Interviewer: The target is ribulose-phosphate 3-epimerase from the Patescibacteria group.

Target sequence: MARDASVEETMIEVIPGILEKNFEAMQQKIDLVKSHVKSIHIDVLDNTLFHNVTYNYWPAYKALTLANFYEAHLMVADPSSYVAPLVENGFRRLIAHAEAESIRDFVTQARAHEVEVGLAFDAGSELELIEPYLEEIDTVLIMTVNAGFSGQTFQPAQLTKIKRIHEEYPNLPISVDGGINKTTAPEAIASGATRLTVTSYLFKENPDQIEKAIQELSR

Starting minibinder: MTEEEIRERARHMAAFMVPNYEKYGIDIEDPETMAQVLELFRDLPVTEADEELIARIFREVYAEFRAAR

Predicted structure:
């Protein structure tokens, strides 16, 4: 068995995803993962783009964001309105959906802060939706399930979007979100993803083995 | 949770919710919408009386933010 000398150059980050309505449930999941990860992914829904709502008292994050790198997945119709309050409370990466209104304003406003800026688009949307922004953003989030709802099955067809972006923009970090597990993570990684947003594989399937589950996905 | 703590949280929420809900036509008087709002306070022990208190305070704060715009 030969060790690939470039393994440390292509690092895979597992990022726990949190979709919760209240702080207690959110804190419980954060406590399970915070000592095992660099970054934590917070799903943000406000009933506008999708019919769902998540915890939205941003001051509660202030102490949390001192300990880990927090990214916000803004599944909202007006992501610009979230930029200042999230940055003020310590979020370091903001990812909005390109289906939202005025996404150009979001990119412009978020780039004016010292945070990473990303775009996502739903599984049913075409890659062309984000193509005008690929040179202006720091990351892309590819949905491998439909956004806004949990418990969906991984869509292998979405891997093609990862491959296309990676071929044209090999230095642009690509995150994937939806149905990531021991079976699907290698496919996403082989396609060019370097960040894996993981929810049910950690919290539902392996709650007693979080560290091991994270290590398995990042190989 | 004290009434003051409920009001403080409601003010932070209303700052986002009022402009977004008005722009996108979401009615906080819709029972499903109010139920979702109440879930956002669940990180504290709540009773049925507490839920009624939270809903009343949130409506008051929401109306104040609407009027100030």
């Amino acid at each position: 068995m030969a060790r690939d000398a470039s393994v440390e150059e292509t690092m895979i980050e597992v990022i726990p995803g949190i979709l919760e309505k209240n702080f207690e449930a959110m804190q419980q999941k954060i406590d399970l993962v915070k000592s095992h990860v660099k970054s934590i992914h917070i799903d943000v829904l406000d009933n506008t783009l999708f019919h769902n709502v998540t915890y939205n008292y941003w001051p509660a994050y202030k102490a949390l964001t001192l300990a880990n790198f927090y990214e916000a997945h803004l599944m909202v119709a007006d992501p610009s309105s979230y930029v200042a309050p999230l940055v003020e409370n310590g979020f370091r990466r903001l990812i909005a959906h390109a289906e939202a209104e005025s996404i150009r304003d979001f990119v412009t406003q978020a780039r004016a802060h010292e945070v990473e800026v990303g775009l996502a688009f739903d599984a049913g949307s075409e890659l062309e939706l984000i193509e005008p922004y690929l040179e202006e953003i720091d990351t892309v989030l590819i949905m491998t399930v439909n956004a806004g709802f949990s418990g969906q099955t991984f869509q292998p067809a979405q891997l093609t979007k990862i491959k296309r972006i990676h071929e044209e923009y090999p230095n642009l970090p690509i995150s994937v979100d939806g149905g990531i597990n021991k079976t699907t993570a290698p496919e996403a990684i082989a396609s060019g993803a370097t960040r894996l947003t993981v929810t049910s594989y950690l919290f539902k399937e392996n709650p007693d083995q979080i560290e091991k589950a994270i290590q398995e996905l990042s190989r | 949770m004290t009434e003051e703590e409920i009001r403080e949280r409601a003010r932070h929420m209303a700052a986002f919710m009022v402009p977004n809900y008005e722009k996108y036509g979401i009615d906080i008087e819709d029972p499903e919408t109010m139920a979702q709002v109440l879930e956002l306070f669940r990180d504290l022990p709540v009773t049925e009386a507490d839920e009624e208190l939270i809903a009343r305070i949130f409506r008051e704060v929401y109306a104040e933010f609407r009027a100030a715009r």

All structures and outcomes here are computed, not measured.

What does M17S do to the binder?

Designer: Binder M17, in helix 1, only grazes target N56. The substitution is computed to be unfavorable. No reliable pose emerges, and so faint a contact does not explain the loss.

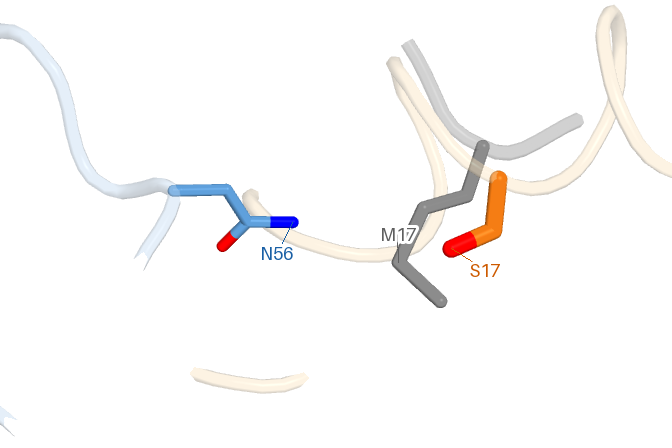
M17S near target N56, with the old side chain gray, the new one orange and target residues blue. Dashes in these pictures mark polar contacts in a single prediction; a bond that most other predictions lack is treated as absent in the text.

Interviewer: What about F16A with Q36M?

Designer: Binder F16, in helix 1, rests against target W58 and P85. Binder Q36, in helix 2, hydrogen-bonds to target N47 and touches V53. Predicted binding is about unchanged, so the parent sequence stays. The pose is uncertain, and the substitutions could be neutral or offset each other.

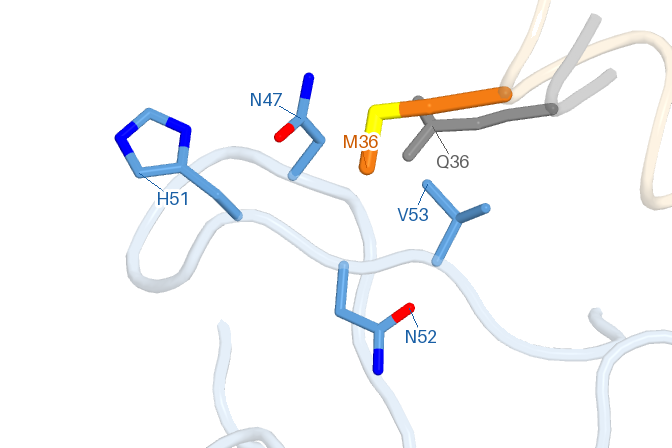
Q36M beside target N47, H51, N52 and V53.

Interviewer: And E39D?

Designer: Binder E39, in helix 2, lies against target K21. This variant is predicted to bind more weakly. Its placement is unclear, but aspartate may be too short to reach that lysine.

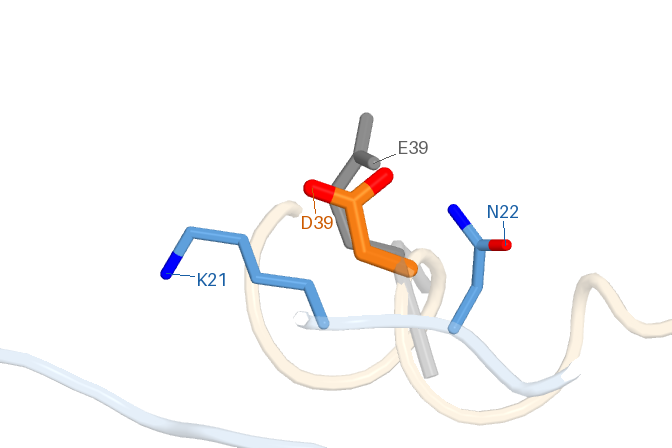
E39D near target K21 and N22.

Interviewer: How does I6V with M17S fare?

Designer: Binder I6, in helix 1, makes no lasting target contact, while M17 brushes target N56. The pair is computed to be unfavorable, with no dependable pose. M17S was unfavorable alone and may account for this.

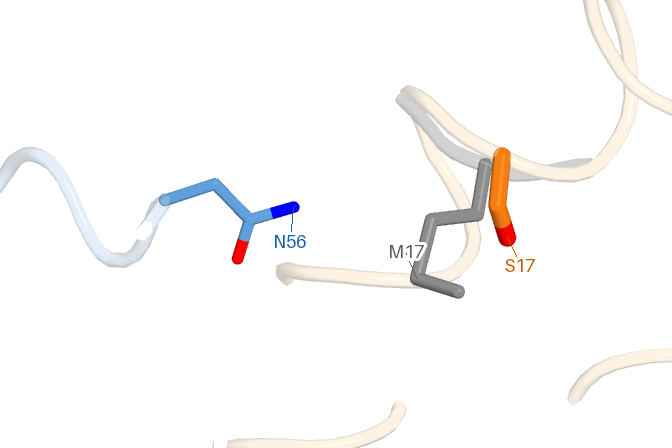
M17S beside target N56.

Interviewer: What about F16L and E32K?

Designer: Binder F16 touches target W58 and P85, and binder E32, in helix 2, skims target H51. The variant is expected to be a stronger binder and becomes the parent sequence. L16 settles against target N56, W58 and Y82, while K32 has no stable contact. Binder E8 gains a hydrogen bond to target Y57, and binder D43 meets target N22. Leucine may fit the aromatic patch better, though neither substitution is isolated.

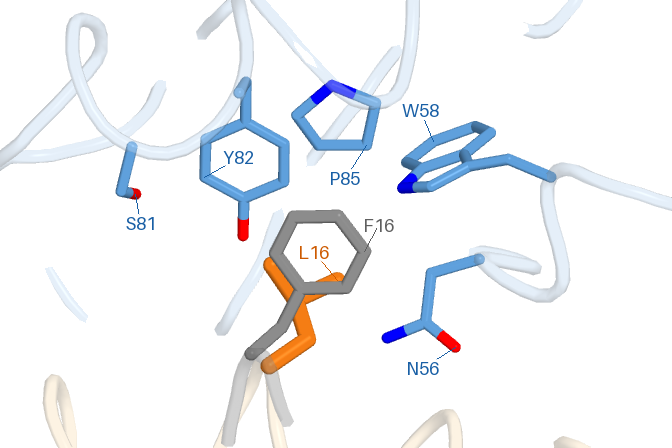
F16L among target N56, W58, S81, Y82 and P85.

Interviewer: And M13Y with N20K?

Designer: In helix 1, binder M13 leans on target Y57, and binder N20 lightly touches target D46, T48, D78, S81 and Y82. The variant is predicted to bind far more weakly. It cannot be placed reliably, so crowding by the larger side chains is only a guess.

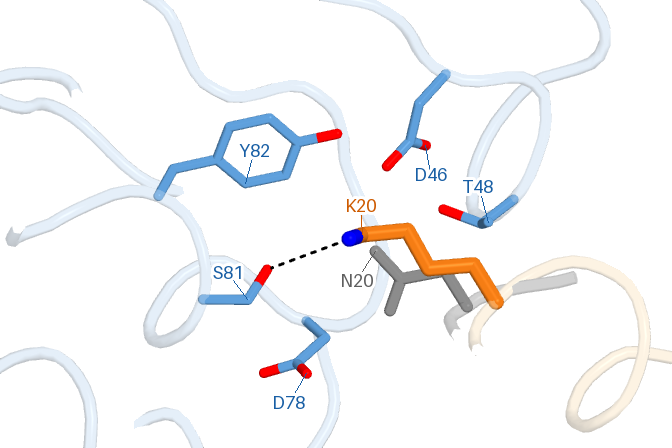
N20K among target D46, T48, D78, S81 and Y82.

Interviewer: What happens with M13A, N20Y, Y21H and I26R?

Designer: Binder M13 and N20 sit as just described. Binder Y21 contacts target N47, and I26, in a binder loop, contacts target N47 and T48. The set is computed to be strongly unfavorable. No clear pose results. Lost hydrophobic packing or bulk at position 20 could contribute.

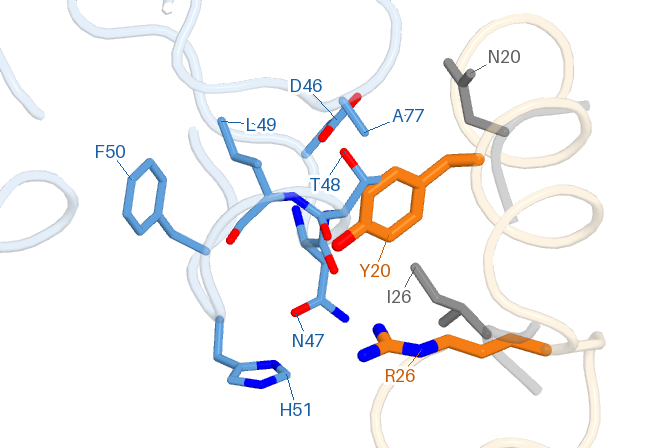
N20Y and I26R, laid onto the parent's pose, near target D46, N47, T48 and A77.

Interviewer: And L16A alone?

Designer: Binder L16 sits against target N56, W58 and Y82. The variant is expected to be a much weaker binder. Its pose is unresolved, but this parent sequence seems to depend on packing that alanine's methyl group cannot supply.

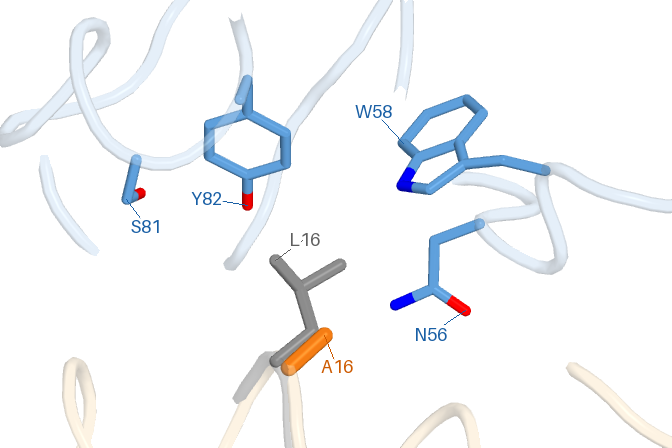
L16A beside target N56, W58, S81 and Y82.

Interviewer: How about M17S with Q36M?

Designer: Binder M17 grazes target V53 and N56, while Q36 hydrogen-bonds to target N47 and touches V53. The variant is predicted to bind much more weakly, without a trustworthy pose. Its earlier showing makes M17S the likelier cause, perhaps because serine supports a helix poorly.

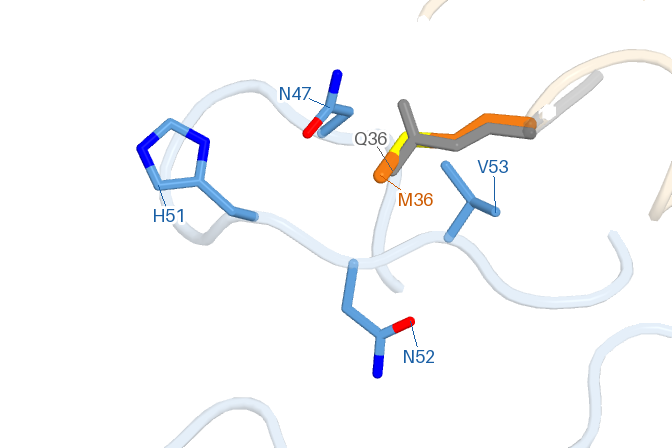
Q36M near target N47, H51, N52 and V53.

Interviewer: What about R9F, H12D, Y24E and R42Q?

Designer: Binder R9 and H12 lie against target Y57, with H12 also on target P59. Binder Y24 contacts target T48, A77, D78 and E101, hydrogen-bonding to E101 and the A77 backbone. Binder R42 skims target N22. The combination is computed to be highly unfavorable. No pose is credible, but a glutamate beside acidic D78 and E101 would plausibly be repelled.

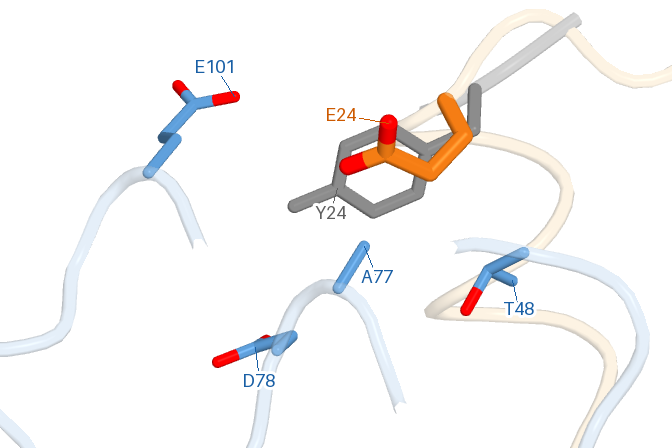
Y24E near target T48, A77, D78 and E101.

Interviewer: And M13F, L16M, M17I and E39F?

Designer: Binder M13 touches target Y57, L16 covers target N56, W58 and Y82, M17 brushes target V53 and N56, and E39 meets target K21. This is expected to be a far weaker binder. With its placement uncertain, the contacts cannot single out a cause.

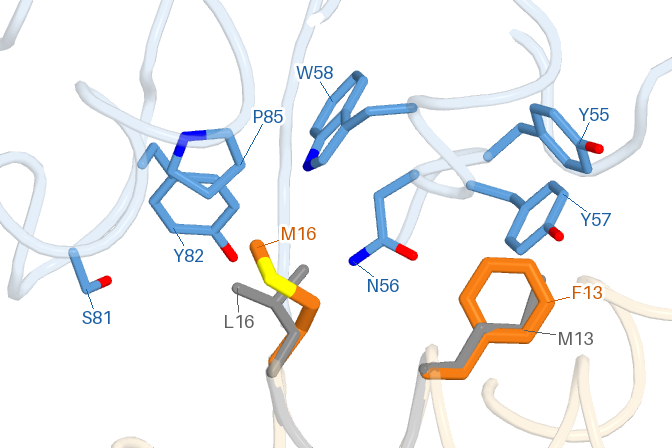
L16M and M13F near target N56, Y57, W58 and Y82.

Interviewer: What do E8D, L16A, Y24R and K32E do together?

Designer: Binder E8 hydrogen-bonds to target Y57, L16 covers the aromatic patch, Y24 hydrogen-bonds to target A77 and E101, and K32 has no lasting contact. The variant is predicted to bind more tightly and becomes the parent sequence. D8 keeps the Y57 bond, A16 rests on target S81 and Y82, and E32 remains unengaged. R24 hydrogen-bonds to the target's T48 backbone and touches A77.

Binder P19 now meets target S81, and binder N20 engages target D46 and the A77 backbone. Binder Y21 and I26 lose target N47, and binder D43 loses target E24. L16A alone was strongly unfavorable, so its companions may let helix 1 sit in a way that suits alanine.

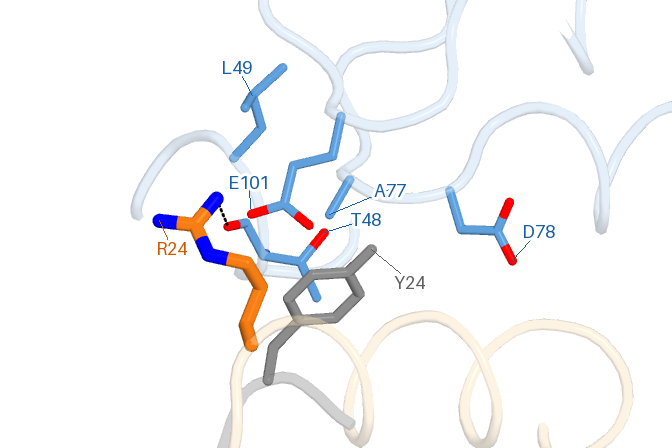
Y24R among target T48, L49, A77, D78 and E101.

Interviewer: And Q36M alone?

Designer: Binder Q36 hydrogen-bonds to target N47 and lies against N47 and V53. The substitution is computed to be favorable and is carried forward. M36 contacts target N47, N52 and V53, and binder L40 gains target K21. Flexible nonpolar packing apparently outweighs the hydrogen bond here. Earlier, F16A or M17S may have masked that benefit, or it may need this parent sequence.

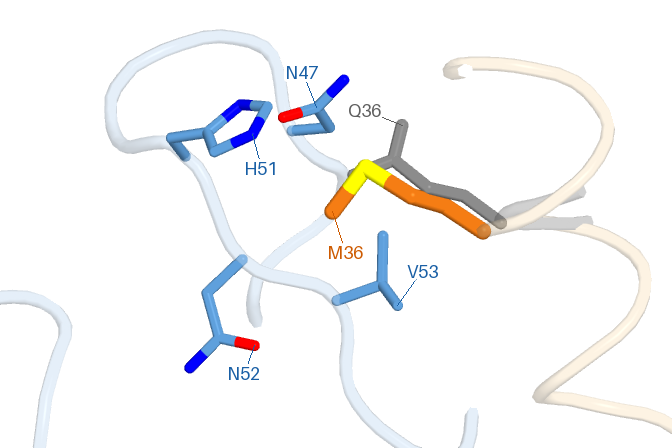
Q36M alongside target N47, H51, N52 and V53.

Interviewer: What about A14L with N20G?

Designer: Binder A14, in helix 1, has no stable target contact. Binder N20 touches target D46 and D78 and hydrogen-bonds to S81 and the backbones of A77 and D78. The variant is expected to be a stronger binder and becomes the parent sequence. L14 stays off the interface, and G20 only brushes target T48, A77 and D78. However, the binder's A16 backbone now hydrogen-bonds to target S81, M17 meets target D46, and P19 meets target D78. Glycine may let the helix approach more closely, though L14 could also help within the binder.

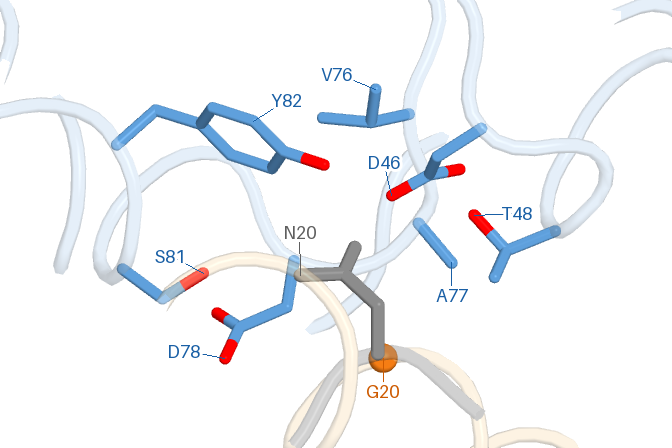
N20G among target D46, T48, A77, D78 and S81.

Interviewer: And R9Y, H12F, K23M and R24S?

Designer: Binder R9 touches target Y57, and H12 touches target Y57 and P59. Binder K23 and R24 form salt bridges with target D78 and E101, respectively, and R24 also bonds to the target's T48 backbone. The variant is predicted to bind far more weakly.

Y9 and F12 retain their packing, F12 adds target W58, and binder E39 gains a salt bridge to target K21. But M23 merely lies against target D78 and S102, and S24 grazes target T48 and A77. The hydrogen bonds from binder D8 and A16 vanish, as does P19's contact with target D78. Losing both positive charges at an acidic patch is a plausible cause, though it is not isolated.

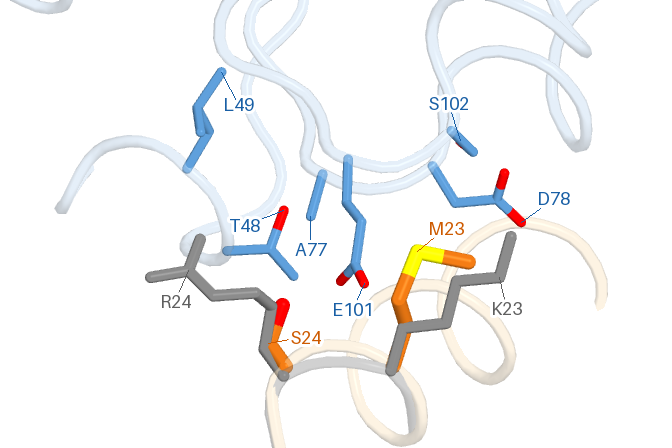
K23M and R24S near target T48, A77, D78, E101 and S102.

Interviewer: Which design is best overall?

Designer: The one carrying E8D, A14L, F16A, N20G, Y24R and Q36M, which is predicted to bind far more tightly than the start, with a confidently modelled interface.

Final sequence: MTEEEIRDRARHMLAAMVPGYEKRGIDIEDPETMAMVLELFRDLPVTEADEELIARIFREVYAEFRAAR

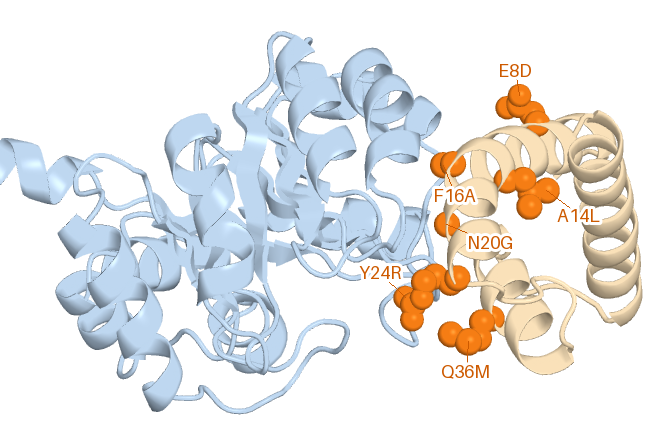
The final complex, with the target pale blue, the binder pale orange and side chains that differ from the start as orange spheres.

Interviewer: What does this target want from a binder?

Designer: The predictions favor binder D8, R9 and H12 around target Y57, supplying a hydrogen bond and packing, and positive side chains at binder 23 and 24 facing target D78 and E101. Between them, they favor small residues at 16 and 20, near target S81, Y82 and D78, although alanine at 16 is favored only alongside other substitutions. Binder Y21 and I26 cover target T48. In helix 2, nonpolar M36 and L40 suit the surface around target V53, and glutamate is preferred to aspartate at 39, beside target K21.

They disfavor serine in place of binder M17. Less certainly, since the substitutions come in groups, they also argue against replacing M13, adding bulk at 20, putting an acid at 24, or removing the charges at 23 and 24.